Improving a minibinder against TsaE

The target was the tRNA threonylcarbamoyladenosine biosynthesis protein TsaE from Gammaproteobacteria.

Target sequence: MSVESAEANSVFLSDDATTERLGRLVQDAVTPSSSRWVVFLRGDLGAGKTTLVRGLMRGFGYDGAVKSPTFTLVEPYESDEYHVYHFDLYRLVDPEELEFVGLEDYLDAELPSTLILIEWPERGGSALPGADIEIDLEVTGTARRARLTGRSVKGLEAVASILSQRTVLGD

Starting binder sequence: QSFIDAGARLLERYPDLNERTLEAMFKRVAKWVRRRASSMSPDKRRRALALIRRGRSADPSEKREILKELLEVLRSQ

All structures and binding effects described here were computed, and none was measured.

Mutant 1. Binding was evaluated for three binder swaps, leucine 10 to phenylalanine, tyrosine 14 to aspartate and threonine 21 to alanine, which together were predicted to hurt it badly. In the starting design, Leu10 and Thr21 lay against the target's Val101, while Tyr14 rested on target Phe71, Leu73 and Arg91 and hydrogen-bonded to the Leu92 backbone. The mutant could not be placed reliably on the target. Replacing a well-packed ring with a small charged group may have been costly, but no swap could be blamed alone. The starting design remained the baseline.

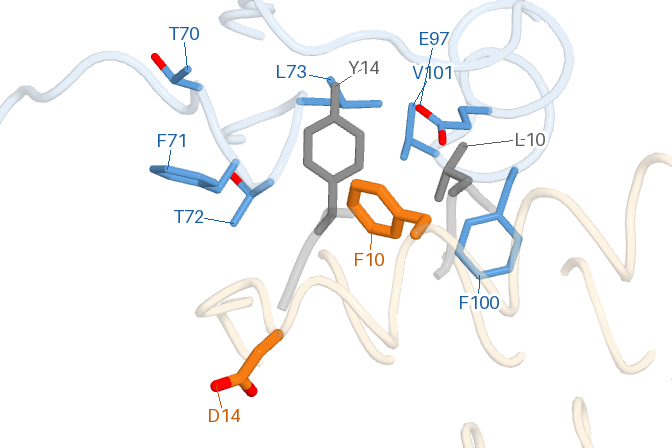
Leucine 10 to phenylalanine and tyrosine 14 to aspartate near target Phe71, Leu73 and Val101, with old side chains gray, new ones orange and target residues blue. Dashes in these pictures mark polar contacts in a single prediction; the discussion ignores those that don't recur across predictions.

Mutant 2. The alanine 6 to arginine variant looked like a better binder than the baseline in the prediction. Ala6, in the binder's first helix, had only grazed the target's Glu97 and Phe100. Arginine reached target Asp94, Glu96 and Glu97, forming salt bridges with Asp94 and Glu96. Its length and positive charge probably both suited this acidic patch, and the swap was kept.

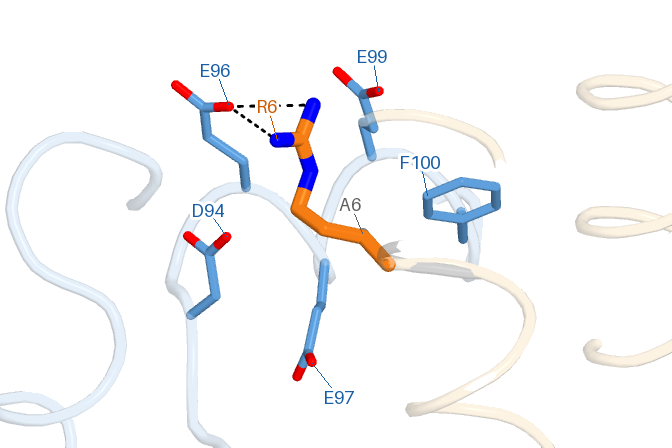
Alanine 6 to arginine, with target Asp94, Glu96 and Glu97.

Mutant 3. With arginine 28 changed to lysine, modelled binding held steady. In the binder's second helix, lysine preserved the packing against target Glu99 and Phe100 and the salt bridge to Glu104. It gave up arginine's links to target Asp105 and the Glu99 backbone, which were apparently dispensable. The baseline was unchanged.

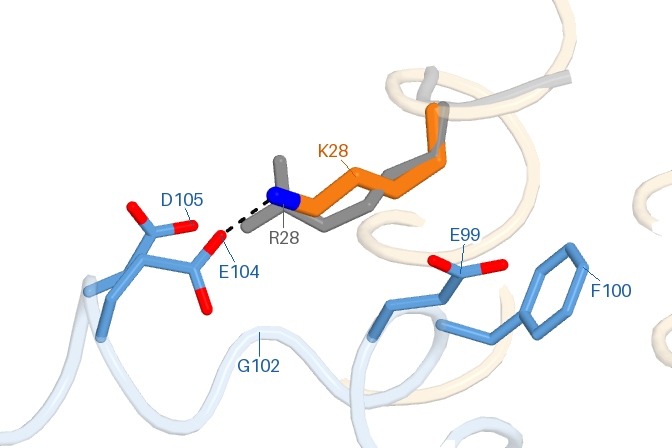
Arginine 28 to lysine, with target Glu99, Phe100, Glu104 and Asp105.

Mutant 4. Carrying alanine 24 to serine along with arginine 28 to lysine, the predicted complex appeared more stable than the baseline. Ala24, in the second helix, had touched the target's Val101, whereas serine's hydroxyl bonded to the backbone of target Phe100. Lys28 held the target's Glu99 backbone this time, and binder Leu17 gained contact with target Leu73, although binder Thr21 and Met25 lost contacts. Since lysine alone had been neutral, serine was the likely source of the gain, by itself or with lysine. Both swaps were carried forward.

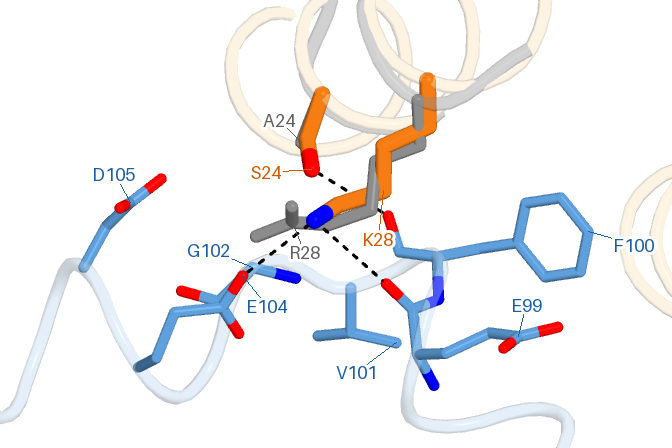
Alanine 24 to serine and arginine 28 to lysine, with target Glu99, Phe100, Val101 and Glu104.

Mutant 5. Swapping aspartate 16 to isoleucine neither helped nor hurt predicted binding. Asp16, in the loop between the binder's first two helices, had touched the target's Thr72 and made a backbone-to-backbone hydrogen bond with Phe71. Isoleucine kept only the Thr72 contact. The position seemed not to need a negative charge, and the baseline stood.

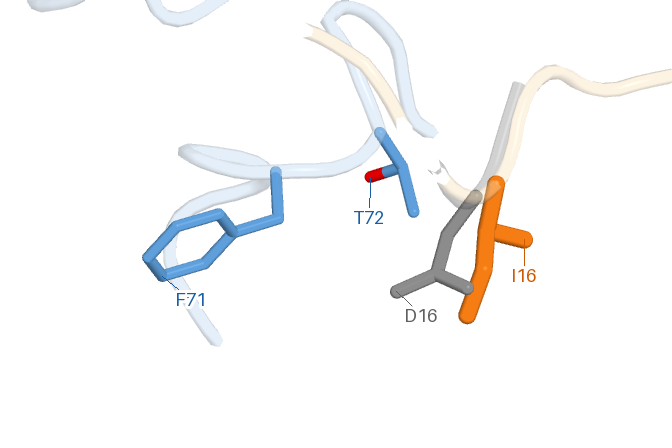
Aspartate 16 to isoleucine, with target Phe71 and Thr72.

Mutant 6. The variant combining arginine 6 to methionine, aspartate 16 to glycine and arginine 20 to lysine looked like a better binder in the model. Met6 gave up arginine's salt bridges but still lay along target Glu96 and Glu97 and added Phe100, suggesting that reach and packing could stand in for charge. Gly16 kept the backbone bond to target Phe71. Lys20, in the second helix, lost a salt bridge to target Glu78 and rested on Asp105 and Tyr106. Elsewhere, binder Asn18 gained a hydrogen bond to target Tyr106, and binder Ser24 lost its bond to Phe100. The credit could not be divided, and all three swaps entered the baseline.

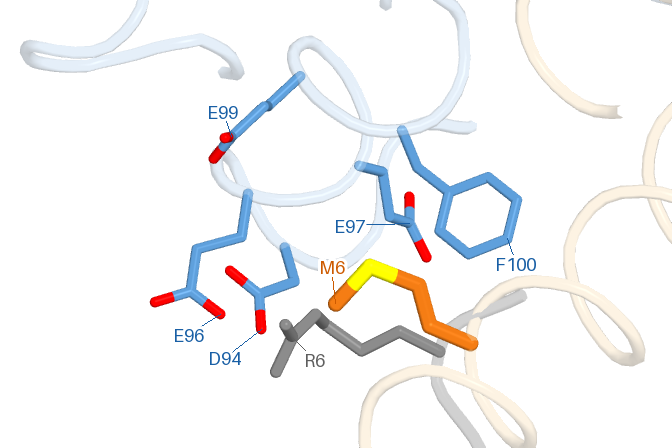
Arginine 6 to methionine, with target Glu96, Glu97 and Phe100.

Mutant 7. After threonine 21 was changed to methionine, computed binding stayed level. Thr21, in the second helix, had touched the target's Val101 and hydrogen-bonded to Tyr106. Methionine lost that bond but spread across target Leu73, Val74, Val101 and Tyr106, while binder Ser24 shifted its hydrogen bond from target Asp105 to the Gly102 backbone. Added hydrophobic contact may simply have offset lost polar contact. The swap was not kept.

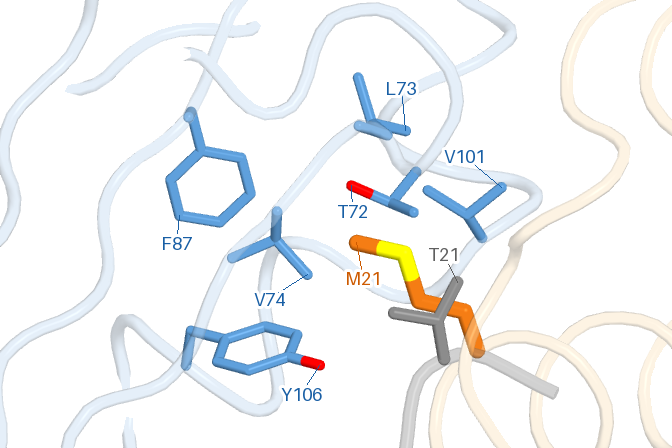
Threonine 21 to methionine, with target Leu73, Val74, Val101 and Tyr106.

Mutant 8. With phenylalanine 3 to isoleucine, threonine 21 to methionine and leucine 49 to glutamate, the modelled complex appeared as stable as the baseline. Ile3, in the first helix, met the target's Phe100 as Phe3 had, so an aromatic ring seemed optional there. Met21 repeated its broader packing, and position 49, in the third helix, had no lasting target contact. None of these swaps was retained.

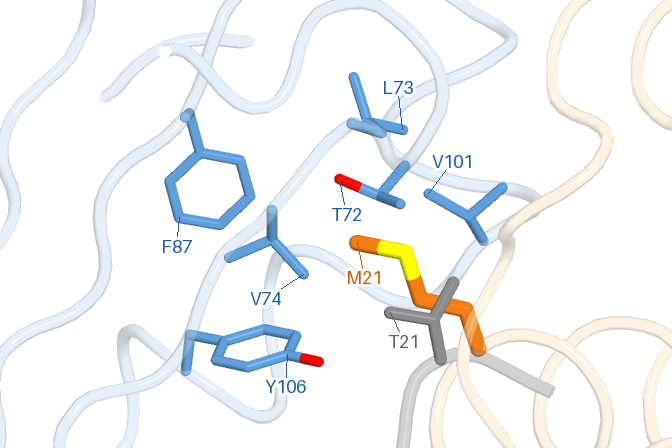
Threonine 21 to methionine, with target Leu73, Val74, Val101 and Tyr106.

Mutant 9. Binding was evaluated for arginine 13 to tryptophan, which was predicted to weaken it. Arg13, in the first helix, had lain against the target's Arg91 and Val93 and formed a salt bridge with Glu97. Tryptophan kept only the Arg91 contact. Binder Arg9 took over the contacts with Val93 and Glu97, but this apparently did not make up for losing a flexible, charged side chain at position 13. Arg13 stayed.

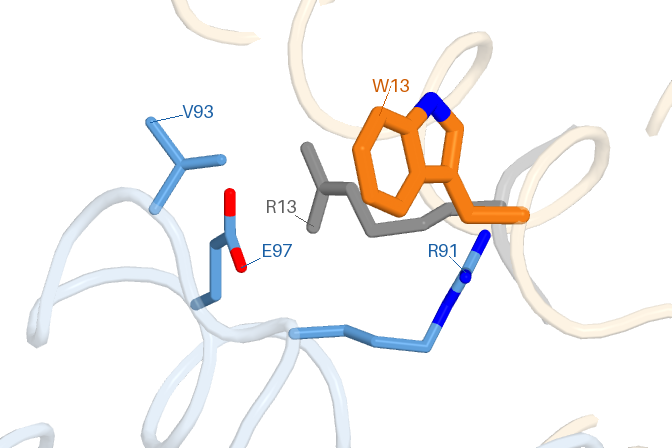
Arginine 13 to tryptophan, with target Arg91, Val93 and Glu97.

Mutant 10. On its own, the leucine 49 to glutamate variant looked neither better nor worse than the baseline in predicted binding. Neither side chain made steady contact with the target from the third helix, which probably explained why the added charge mattered little. Leu49 was retained.

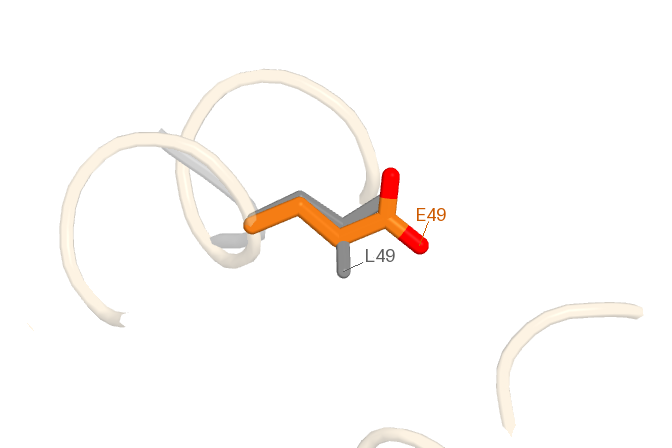
Leucine 49 to glutamate, with no target residue close enough to be drawn.

Mutant 11. With alanine 8 changed to leucine, modelled binding rose. Position 8 lay in the first helix, and neither residue consistently touched the target, so the contacts did not explain the gain. An indirect effect on the binder's fold was possible but unproven. Leu8 joined the baseline.

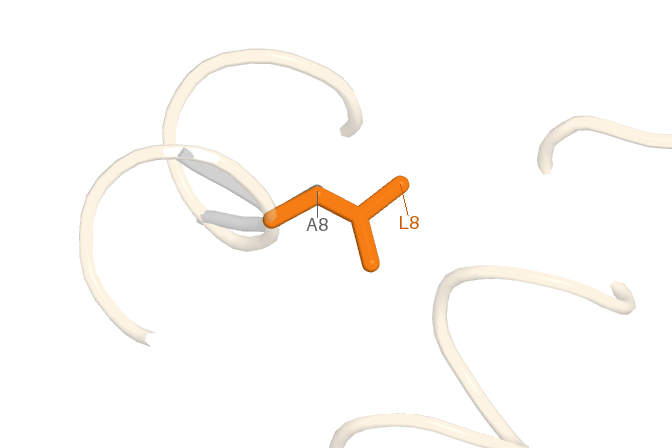
Alanine 8 to leucine, with no target residue close enough to be drawn.

Mutant 12. Carrying asparagine 18 to threonine, threonine 21 to valine and lysine 27 to arginine, the predicted complex appeared less stable than the baseline. From the binder's loop, Asn18 had hydrogen-bonded to the target's Tyr106 and the backbone of Val74, which the shorter threonine only brushed. Val21 still touched target Val101 but no longer bonded to Tyr106. Arg27, in the second helix, preserved the salt bridge to target Asp105. The lost hydrogen bonds were the likeliest cause, though no swap was isolated. The baseline stood.

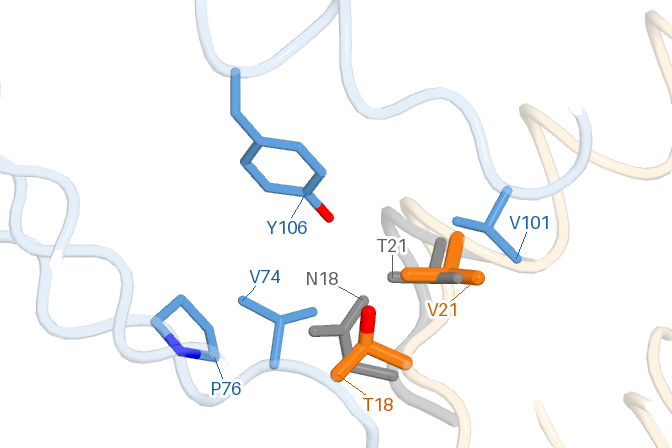
Asparagine 18 to threonine and threonine 21 to valine, with target Val74, Pro76, Val101 and Tyr106.

Mutant 13. Threonine 21 to methionine, evaluated on the baseline containing Leu8, neither helped nor hurt predicted binding. Methionine again exchanged hydrogen bonding to the target's Tyr106 for wider packing that included Leu73 and Val74. The repeat suggested that a larger contact area need not bring a gain when it displaces polar bonds. Thr21 stayed.

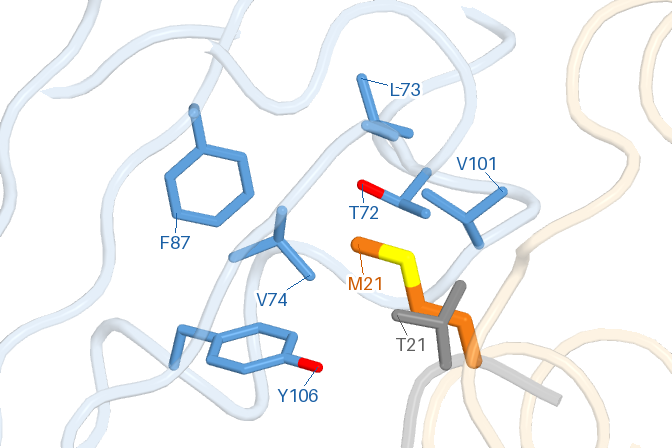
Threonine 21 to methionine, with target Leu73, Val74, Val101 and Tyr106.

Mutant 14. The variant with arginine 13 to tyrosine, lysine 20 to arginine and threonine 21 to isoleucine looked like a far worse binder in the prediction. Tyr13 kept the backbone bond to target Arg91 and touched Val93, but left the Glu97 salt bridge to binder Arg9. Arg20 regained target Glu78. Ile21 reached target Leu73 and Val74, but both it and binder Asn18 lost their bonds to Tyr106. The result echoed the earlier aromatic swap at position 13, although the other swaps may have contributed. All three were discarded.

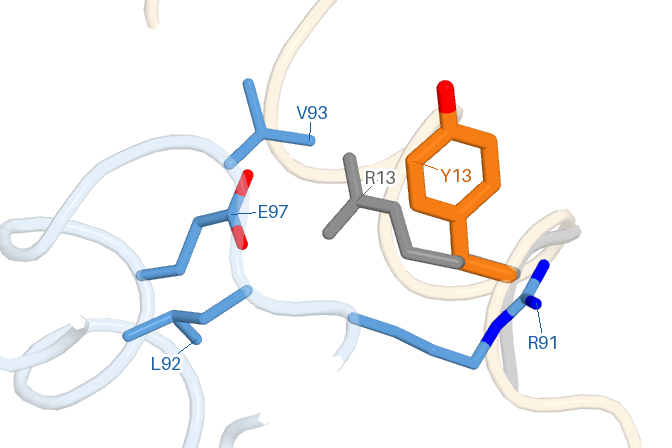
Arginine 13 to tyrosine, with target Arg91, Val93 and Glu97.

Mutant 15. With proline 15 to isoleucine, asparagine 18 to valine and serine 24 to tyrosine, computed binding dropped sharply. In the binder's loop, Pro15 had rested on the target's Phe71, and Asn18 had bonded to Val74 and Tyr106. Neither replacement held on to the target. The bulky Tyr24 leaned on target Asp105 without serine's hydrogen bond, and binder Thr21 lost Val101. A loosened loop and crowding at position 24 were both plausible causes, and the baseline was unchanged.

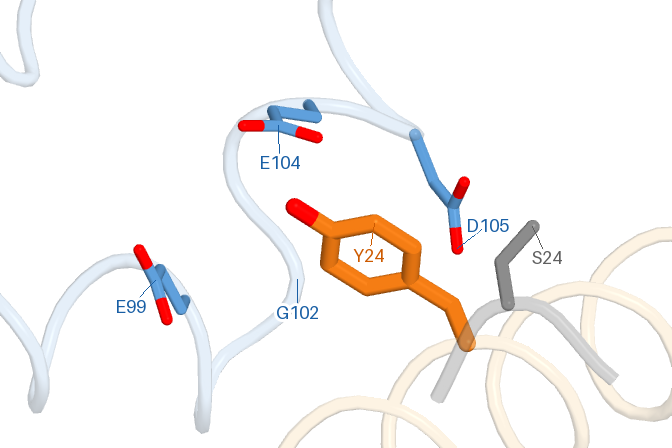
Serine 24 to tyrosine, with the old binder laid onto the new pose, near target Glu99, Gly102, Glu104 and Asp105.

Mutant 16. Carrying glycine 7 to lysine, the modelled complex appeared much less stable than the baseline. Gly7, in the first helix, had only skimmed the target's Phe100. Lysine pressed against that ring, and binder Met6 lost contact with target Glu96. Glycine probably left room for the helix to sit close, whereas a long, charged side chain beside a hydrophobic ring got in the way. Gly7 stayed.

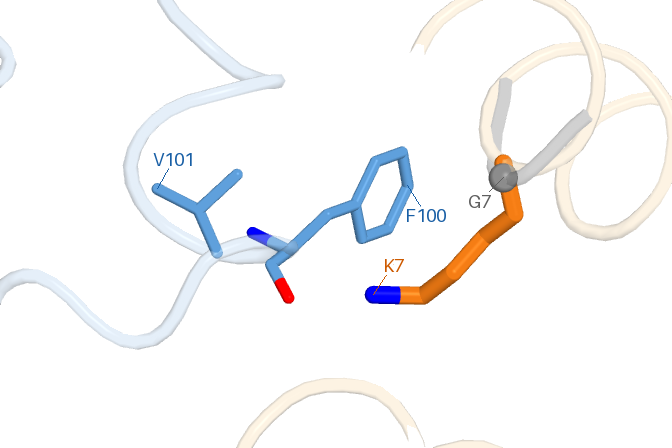
Glycine 7 to lysine, with target Phe100 and Val101.

Mutant 17. Binding was evaluated for lysine 63 to leucine, which left the prediction about the same. This position in the binder's fourth helix had no lasting contact with the target before or after the swap, so its charge seemed unimportant to the interface. The swap was not adopted.

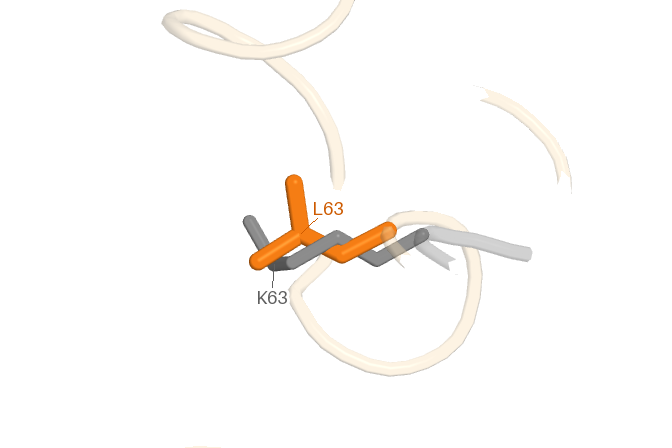
Lysine 63 to leucine, with no target residue close enough to be drawn.

The best design overall was mutant 11, which was predicted to bind far better than the start and had a confidently modelled interface. It carried alanine 6 to methionine, alanine 8 to leucine, aspartate 16 to glycine, arginine 20 to lysine, alanine 24 to serine and arginine 28 to lysine.

Final binder sequence: QSFIDMGLRLLERYPGLNEKTLESMFKKVAKWVRRRASSMSPDKRRRALALIRRGRSADPSEKREILKELLEVLRSQ

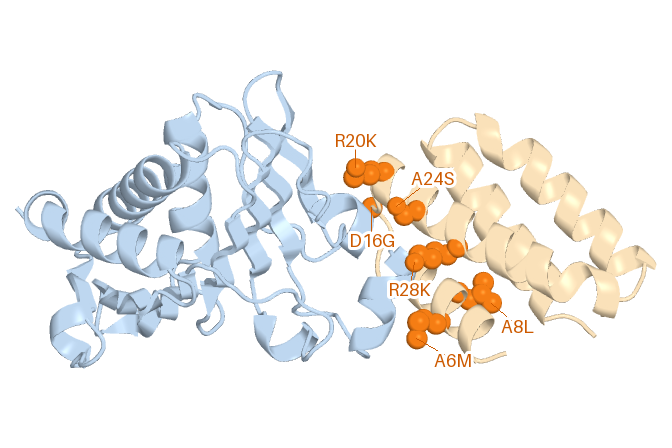
The whole final complex, with the target pale blue, the binder pale orange and the side chains that differ from the start as orange spheres.

The predictions favored a binder that covered the target's Phe100 and Val101 with hydrophobic side chains, supplied by Phe3, Met6, Leu10, Met25 and Val29. Position 6 did best with a long side chain, while glycine at position 7 appeared to leave necessary room. Around this patch, basic binder residues met target acids: Arg13 paired with Glu97, Lys27 with Asp105 and Lys28 with Glu104. Either lysine or arginine served at position 28.

The favored binder loop set Tyr14, Pro15 and Leu17 against the target's Phe71 and Leu73. Compact polar residues completed the interface, with binder Asn18 bonding to target Val74 and Tyr106, Thr21 to Tyr106, and Ser24 to Asp105. Methionine was tolerated at position 21 but added nothing, and Leu8 improved predicted binding without a steady target contact.

The clearest swaps to avoid, by these predictions, were lysine at position 7 and tryptophan at position 13. Replacing Tyr14 or Asn18, or putting a large ring at position 24, also looked risky, although that evidence came only from combined swaps.